Biochemist: The target is Transcription regulator PadR N-terminal domain-containing protein, with this sequence: MNTQFNKGVIEMCVLALVSQRDHYGYELVETISKKIEISEGTIYPILRRLTSEKFFETYLKESSEGPPRKYYKMTTLGRQQTETMLSAWKKFSKDVNSIIDPKQDMTGGS

The starting minibinder is: SESIEEALERSKRAADRAAETGRSEDIDEGFRLLKEVLRRLAAADPGETARLREELAPFFLKVFPFFFLHQMRKNRQ

The two are predicted to dock like this:
């Protein structure tokens, strides 16, 4: 599997998760790895880029055990882009599924 | 003229090139070709293209987020 294609899936997952609530970096790794084979080497560059593009803000939160954790919070810009992306993804996936599996009797295939 | 099977193979090669080069032009071309295959399959006889749809499904799921997120980032600029 080409690692560039995996980055796309992982980025969508990161955006969706942070849109639901703030996360720290390793929490995202743990949550996503339950479903998709990933590495820390893939996730942290994505987090850095999304933060530099102003989709996320960061803050430190004290931890009862260990050093403070860096949390990622979705900005207004990030939330708007994520909602648009997820809506388009859902619509396109439905349309594609109707083409790939027409037995499901889906309307609006294209 | 190109068959749908040949278009799918061309789409796969374009996706590989887009991932290899990372150039916006290559990614745009890869996405255009993927969408063309989907459009042609939607117009084709489902019974005659069942194998191609089964072949397309895993390829599409693998590559579509890559193409789609490029489009979203480009539109932000």
């Amino acid at each position: 599997m080409n690692t560039q294609f995996n980055k796309g899936v992982i980025e969508m997952c990161v955006l969706a998760l942070v849109s639901q609530r703030d996360h720290y970096g390793y929490e995202l790794v743990e949550t996503i790895s339950k479903k998709i084979e990933i590495s820390e080497g893939t996730i942290y560059p994505i987090l850095r880029r999304l933060t530099s593009e102003k989709f996320f803000e960061t803050y430190l939160k004290e931890s009862s055990e260990g050093p403070p954790r860096k949390y990622y919070k979705m900005t207004t810009l990030g939330r708007q882009q994520t909602e648009t992306m997820l809506s388009a993804w859902k619509k396109f996936s439905k349309d594609v599924n109707s083409i790939i599996d027409p037995k499901q009797d889906m309307t609006g295939g294209s | 003229s190109e068959s749908i099977e040949e278009a799918l193979e061309r789409s796969k090669r374009a996706a590989d090139r887009a991932a290899e080069t990372g150039r916006s032009e290559d990614i745009d071309e890869g996405f255009r070709l993927l969408k063309e295959v989907l459009r042609r399959l939607a117009a084709a006889d489902p019974g005659e293209t069942a194998r191609l749809r089964e072949e397309l499904a895993p390829f599409f799921l693998k590559v579509f987020p890559f193409f789609f997120l490029h489009q979203m980032r480009k539109n932000r600029q």

Structural biologist: Every structure and every effect of a mutation here is a computed prediction, not a measurement.

Biochemist: The first round is A15S/D16L, in the binder's first helix, where Ala15 and Asp16 only graze the target's Phe5. Is this variant a stronger binder?

Structural biologist: No, it is predicted to bind about as well. Ser15 and Leu16 still just brush Phe5, with Leu16 also skimming the target's Met1. Both probably sit too near the edge to add much, and the starting design stays.

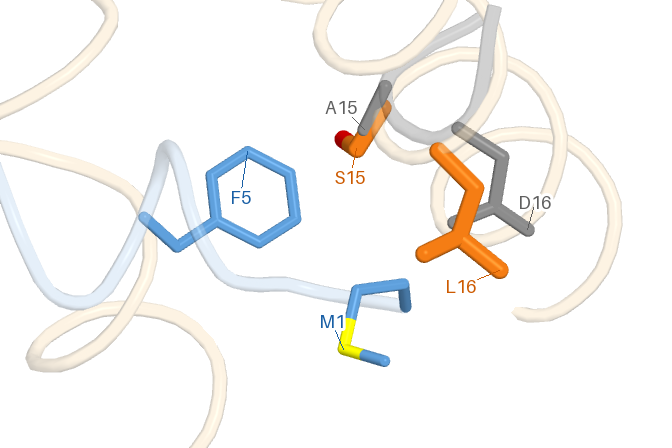
A15S/D16L beside target Met1 and Phe5, with old side chains gray, new ones orange and target residues blue. These views use one predicted model apiece and draw its polar contacts as dashes; the text follows the consensus of the predictions, so the two can differ.

Biochemist: Next is L38I/F64Y/R76V. Leu38 rests on the target's Phe92 and Val96, Phe64 on its Trp89 and Phe92, and Arg76 on its Phe55. How does this compare with the best design so far?

Structural biologist: It probably matches it in predicted binding, so nothing is kept. Ile38 loses Val96, Tyr64 retains both aromatic partners, and Val76 adds the target's Gln81. Small gains and losses may cancel.

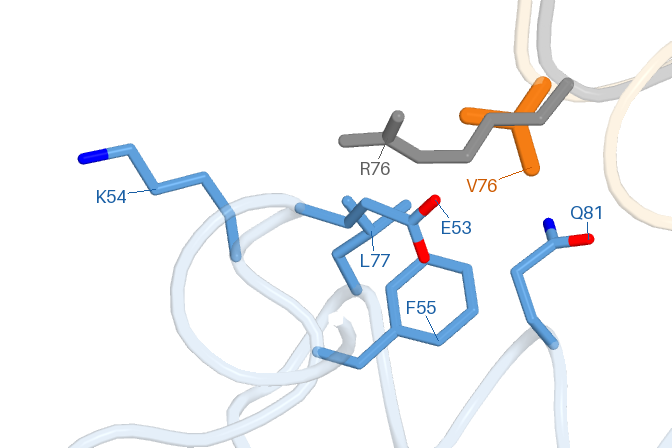
R76V with target Glu53, Phe55 and Gln81.

Biochemist: In the binder's third helix, Ala57 lies against the target's Ile100, and Lys62 against its Met1 and Phe5. What does A57T/K62G do to the interaction?

Structural biologist: Nothing notable; the modelled interaction holds. Thr57 and Gly62 hardly reach the target, which suggests the lysine's packing is dispensable, though new contacts elsewhere could compensate. We stay with the starting design.

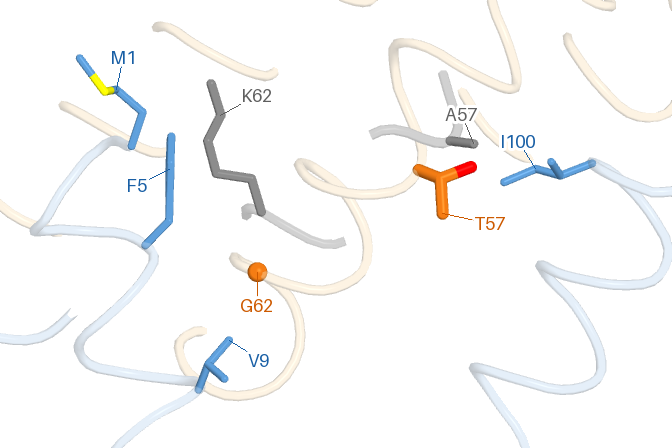
A57T/K62G with target Met1, Phe5, Val9 and Ile100.

Biochemist: The binder's Leu56 has no steady target contact, while Phe64 meets the target's Trp89 and Phe92. Would L56F/F64A tighten or loosen the grip?

Structural biologist: Tighten it greatly, by prediction, making this the best design so far. Phe56 only brushes the target's Val96 and Ile100, and Ala64 its Trp89. However, binder Lys35, Leu38 and Phe60 gain target Phe92, Ile99 and Ser93, respectively. Removing the ring at 64 may let the helices settle together, but neither mutation is tested alone.

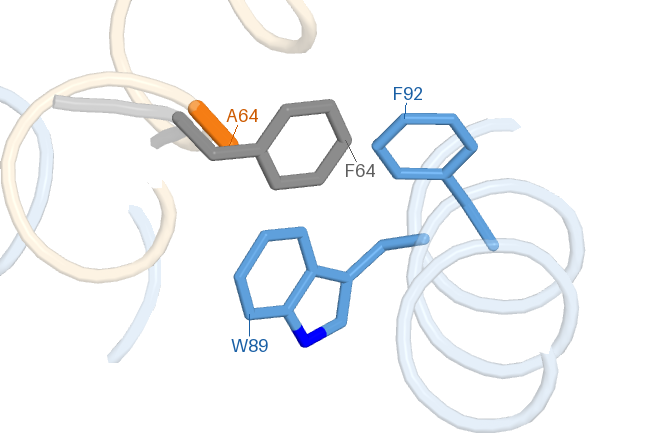
F64A with target Trp89 and Phe92.

Biochemist: Now take A57G/F60L/F66D. Ala57 touches the target's Ile100, Phe60 its Phe92, Ser93 and Val96, and Phe66 its Gln4 and Phe5. Does this raise binding?

Structural biologist: It doesn't; predicted binding falls sharply, and the variant is dropped. The binder shifts, with Leu60 now on Ile100 and Asp66 hydrogen-bonding to the target backbone at Phe5, Asn6 and Gly8. Trading aromatic packing for a charge at the interface could be costly, and glycine may weaken the helix, but these effects can't be separated.

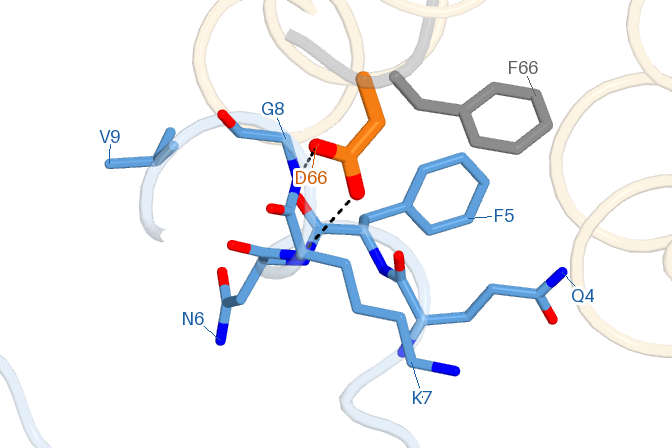
F66D with target Gln4, Phe5, Asn6 and Gly8.

Biochemist: The binder's Glu54 has no regular partner on the target. Arg76 currently hydrogen-bonds to the backbone of target Glu53 and leans on Gln81. Is E54R/R76A a stronger binder?

Structural biologist: Yes, it is predicted to be stronger, and both mutations carry forward. Ala76 fits against the target's Phe55 and Gln81, and binder Arg73 gains packing with Glu53. A small side chain may suit this spot, although Arg54, still without steady contact, could help through charge or helix stability.

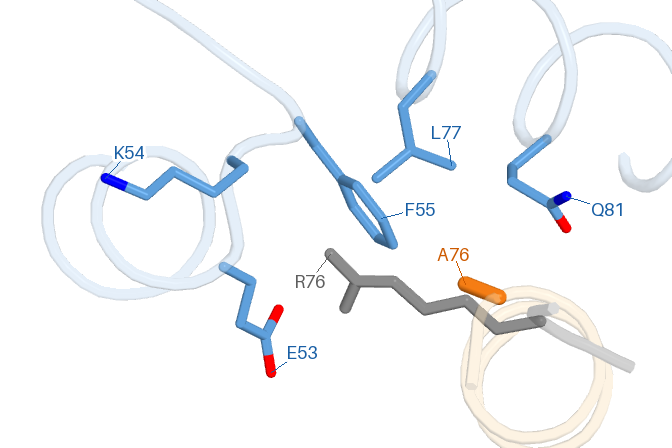
R76A with target Glu53, Phe55 and Gln81.

Biochemist: Phe60 sits against the target's Phe92, Ser93 and Val96. How does F60M alone compare with the best design so far?

Structural biologist: It probably outperforms it, according to the predictions, and is kept. Met60 holds Phe92 and Val96, while binder Leu61 gains Ser93 and Val96, and binder Leu34 replaces Lys35 against Phe92. A slimmer, flexible side chain seems to give its neighbours room to pack.

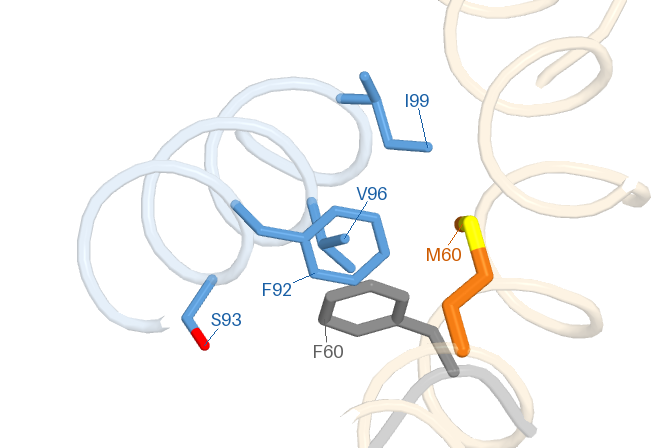
F60M with target Phe92, Ser93, Val96 and Ile99.

Biochemist: Asp16 skims the target's Phe5, and Phe68 nestles among its Met85, Ala88, Trp89 and Phe92. What does D16E/F68M do to the interaction?

Structural biologist: The predicted interaction holds steady, so neither is adopted. Glu16 reaches the target's Met1, and Met68 keeps the ring's partners while adding target Met12. One sizeable hydrophobic residue apparently stands in for another.

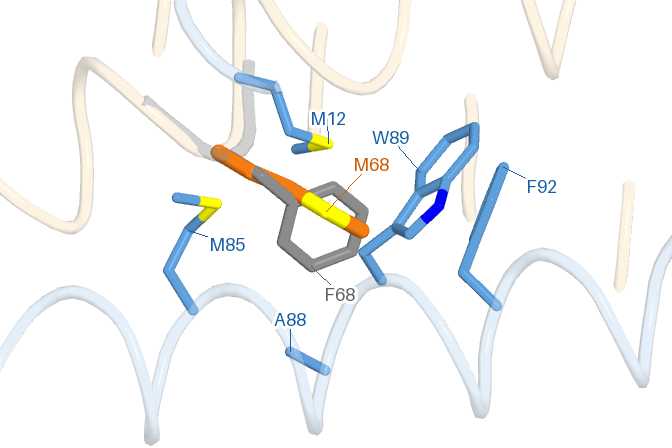
F68M with target Met12, Met85, Ala88, Trp89 and Phe92.

Biochemist: Ala57 contacts the target's Ile100, Phe66 covers its Gln4 and Phe5, and Asn75 just reaches its Gln81. Would A57I/F66W/N75I tighten or loosen the grip?

Structural biologist: Loosen it considerably in the model, so we discard it. Ile57 and Ile75 touch much as before, but Trp66 retains only Phe5, and binder Leu34, Leu41 and Leu61 lose contacts along the target's Phe92 helix. Extra bulk at 57 or 66 may disturb the fit, though the cause isn't isolated.

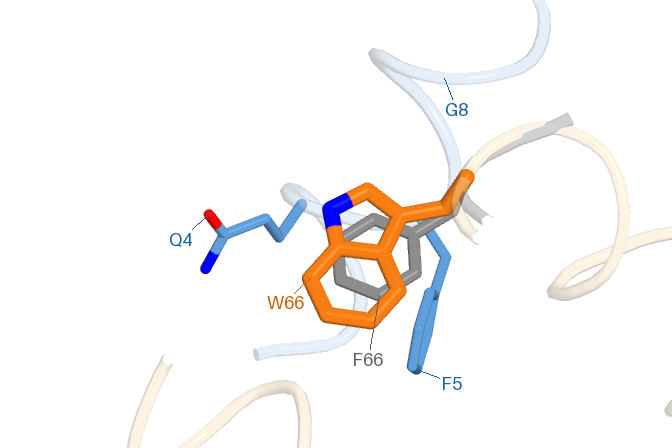
F66W with target Gln4, Phe5 and Gly8.

Biochemist: Back to Phe68, among the target's Met85, Ala88, Trp89 and Phe92. Does F68M by itself raise binding?

Structural biologist: It doesn't; computed binding is flat. Met68 trades Met85 for the target's Met12, and binder Leu61, Ala64 and Pro65 gain Trp89. The patch seems to accept either hydrophobic side chain, and Phe68 stays.

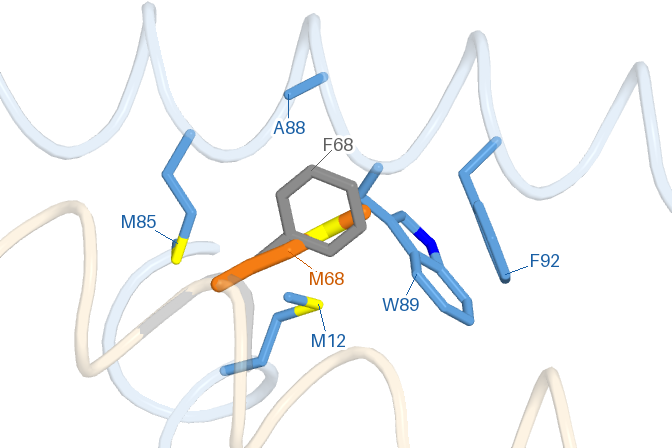
F68M alone, with target Met12, Met85, Trp89 and Phe92.

Biochemist: Consider A19M/R73H/N75H. Ala19 touches the target's Gln4 and Phe5, Arg73 forms salt bridges with its Glu11 and Glu53 beside the like-charged Arg49, and Asn75 grazes its Gln81. Is this a stronger binder?

Structural biologist: No, it is predicted to be far weaker and is set aside. Met19 adds a backbone hydrogen bond to Gln4, and His75 has no steady contact. His73 hydrogen-bonds to Glu11, Arg49 and Glu53, but the salt bridges are gone. A mostly neutral histidine plausibly suits those glutamates less well, although the other mutations may contribute.

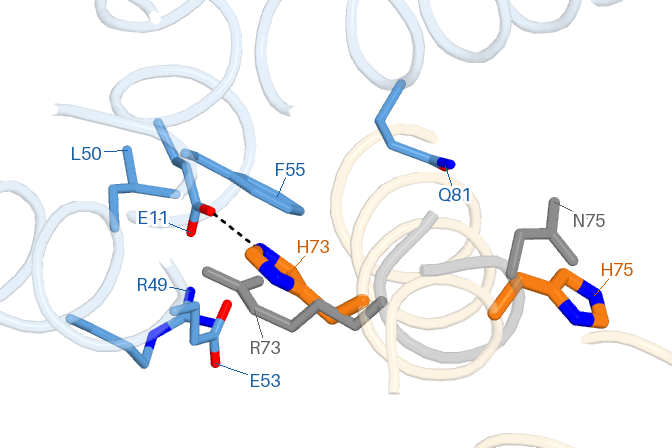
R73H/N75H with target Glu11, Arg49, Glu53 and Gln81.

Biochemist: Phe68 occupies the patch around the target's Trp89, and Leu69 lies on its Gly8 and Glu11. How does F68M/L69S compare with the best design so far?

Structural biologist: It is expected to roughly match it, and isn't kept. Met68 preserves the ring's contacts, while Ser69 hydrogen-bonds to Glu11, perhaps making up for the leucine's lost packing.

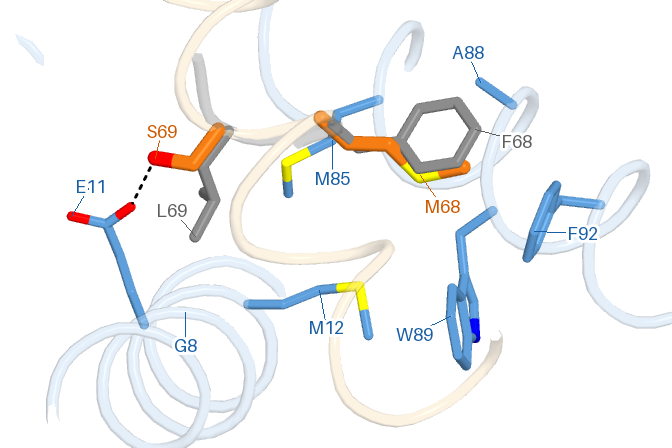
F68M/L69S with target Gly8, Glu11, Met85 and Trp89.

Biochemist: Met60 presses on the target's Phe92 and Val96, Lys62 on its Phe5, and Ala64 now on its Phe92. What does M60A/K62E/A64G do to the interaction?

Structural biologist: It tightens the predicted interaction, and all three carry forward. Ala60 still reaches Phe92 and Val96, Glu62 skims the target's Asn2, Phe5 and Val9, and Gly64 skims its Trp89. Binder Phe56 and Pro65 gain packing with target Ile99 and Trp89, respectively. Less bulk may again allow a closer fit, but no single mutation can take the credit.

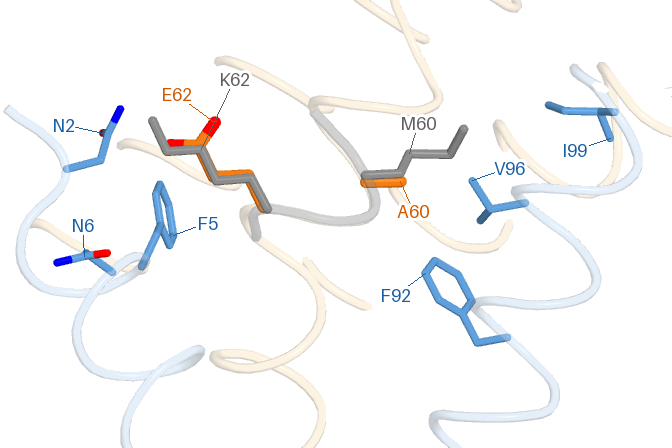
M60A/K62E with target Asn2, Phe5, Phe92 and Val96.

Biochemist: Ala15 makes only glancing contact with the target's Phe5. Would A15V tighten or loosen the grip?

Structural biologist: Likely neither, the model suggests. Val15 does rest against Phe5, but this peripheral contact seems to add little, so Ala15 remains.

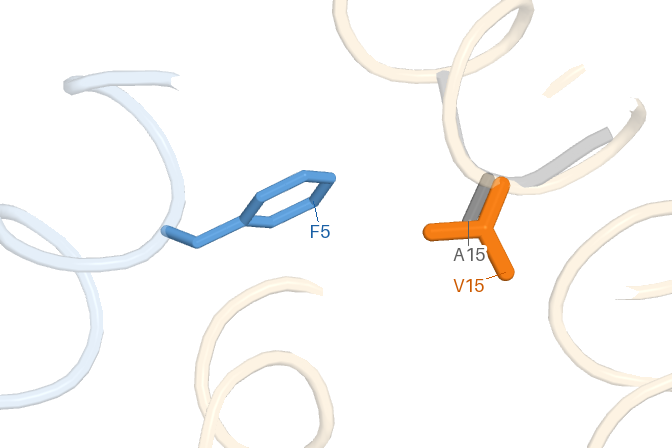
A15V with target Phe5.

Biochemist: Glu62 lightly touches the target's Asn2, Phe5 and Val9, while Arg73 bridges its Glu11 and Glu53 and lies against its Arg49 and Phe55. Does E62P/R73M raise binding?

Structural biologist: It doesn't; it lowers predicted binding steeply and is dropped. The binder can't be placed reliably, so its new contacts are unknown. Proline could distort the helix at 62, and methionine cannot form salt bridges; either or both might be responsible.

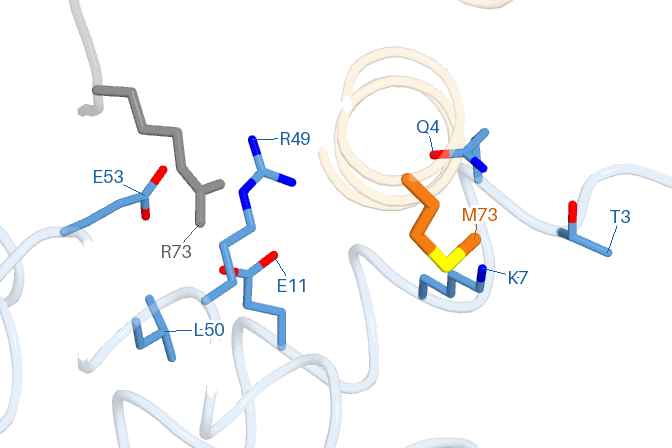
R73M overlaid on the earlier design's pose, with target Glu11, Arg49 and Glu53.

Biochemist: Ala19 meets the target's Gln4 and Phe5, and Pro65 tucks against its Gly8, Val9, Met12 and Trp89. Is A19M/P65G a stronger binder?

Structural biologist: No, it is predicted to be much weaker, and isn't kept. Met19 retains alanine's partners, but Gly65 loses Val9 and scarcely reaches the rest. Losing proline's compact ring probably leaves a gap. Still, both variants containing A19M fare badly, so it may share the blame.

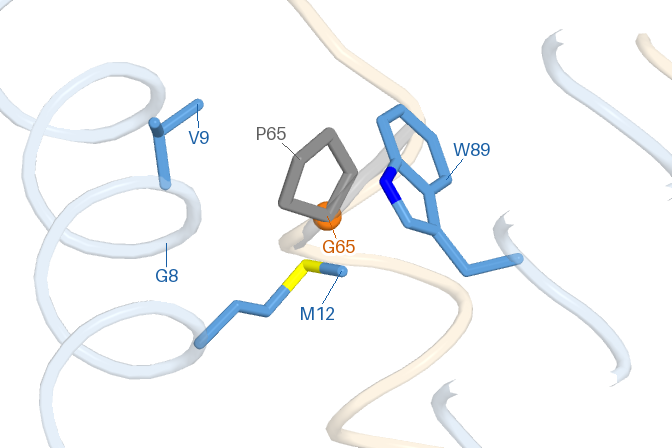
P65G with target Gly8, Val9, Met12 and Trp89.

Biochemist: Which design is best overall?

Structural biologist: The one carrying E54R/L56F/F60A/K62E/F64G/R76A, predicted to bind far better than the start, with a confidently modelled interface. Its sequence is: SESIEEALERSKRAADRAAETGRSEDIDEGFRLLKEVLRRLAAADPGETARLRREFAPFALEVGPFFFLHQMRKNAQ

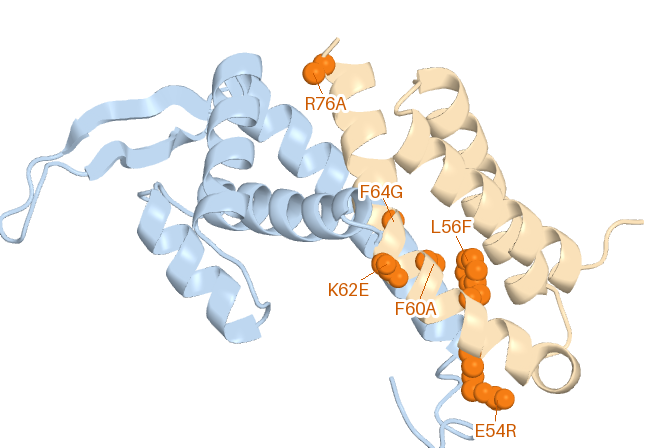
The whole final complex, with the target pale blue, the binder pale orange and side chains that differ from the start as orange spheres.

Biochemist: So what does this target want from a binder?

Structural biologist: The predictions favor a mostly hydrophobic face that isn't overfilled. Binder Leu34, Leu38, Leu41, Phe56, Ala57 and Leu61 line the target helix from Trp89 to Ile100, and binder Arg53 hydrogen-bonds to its Ile99 backbone. Small residues are favored over aromatics at binder positions 60 and 64, and alanine suits 76, though only F60M shows a gain in isolation. Position 68 takes phenylalanine or methionine, and 69 leucine or serine.

They also favor keeping the binder's Pro65 against target Gly8, Val9, Met12 and Trp89, its Ala19 and Phe66 against target Gln4 and Phe5, and its positively charged Arg73 between target Glu11 and Glu53. They argue against replacing those residues or putting proline at 62, with the caution that each warning comes from combined mutations. Extra contact from binder positions 15 and 16 brings no predicted benefit.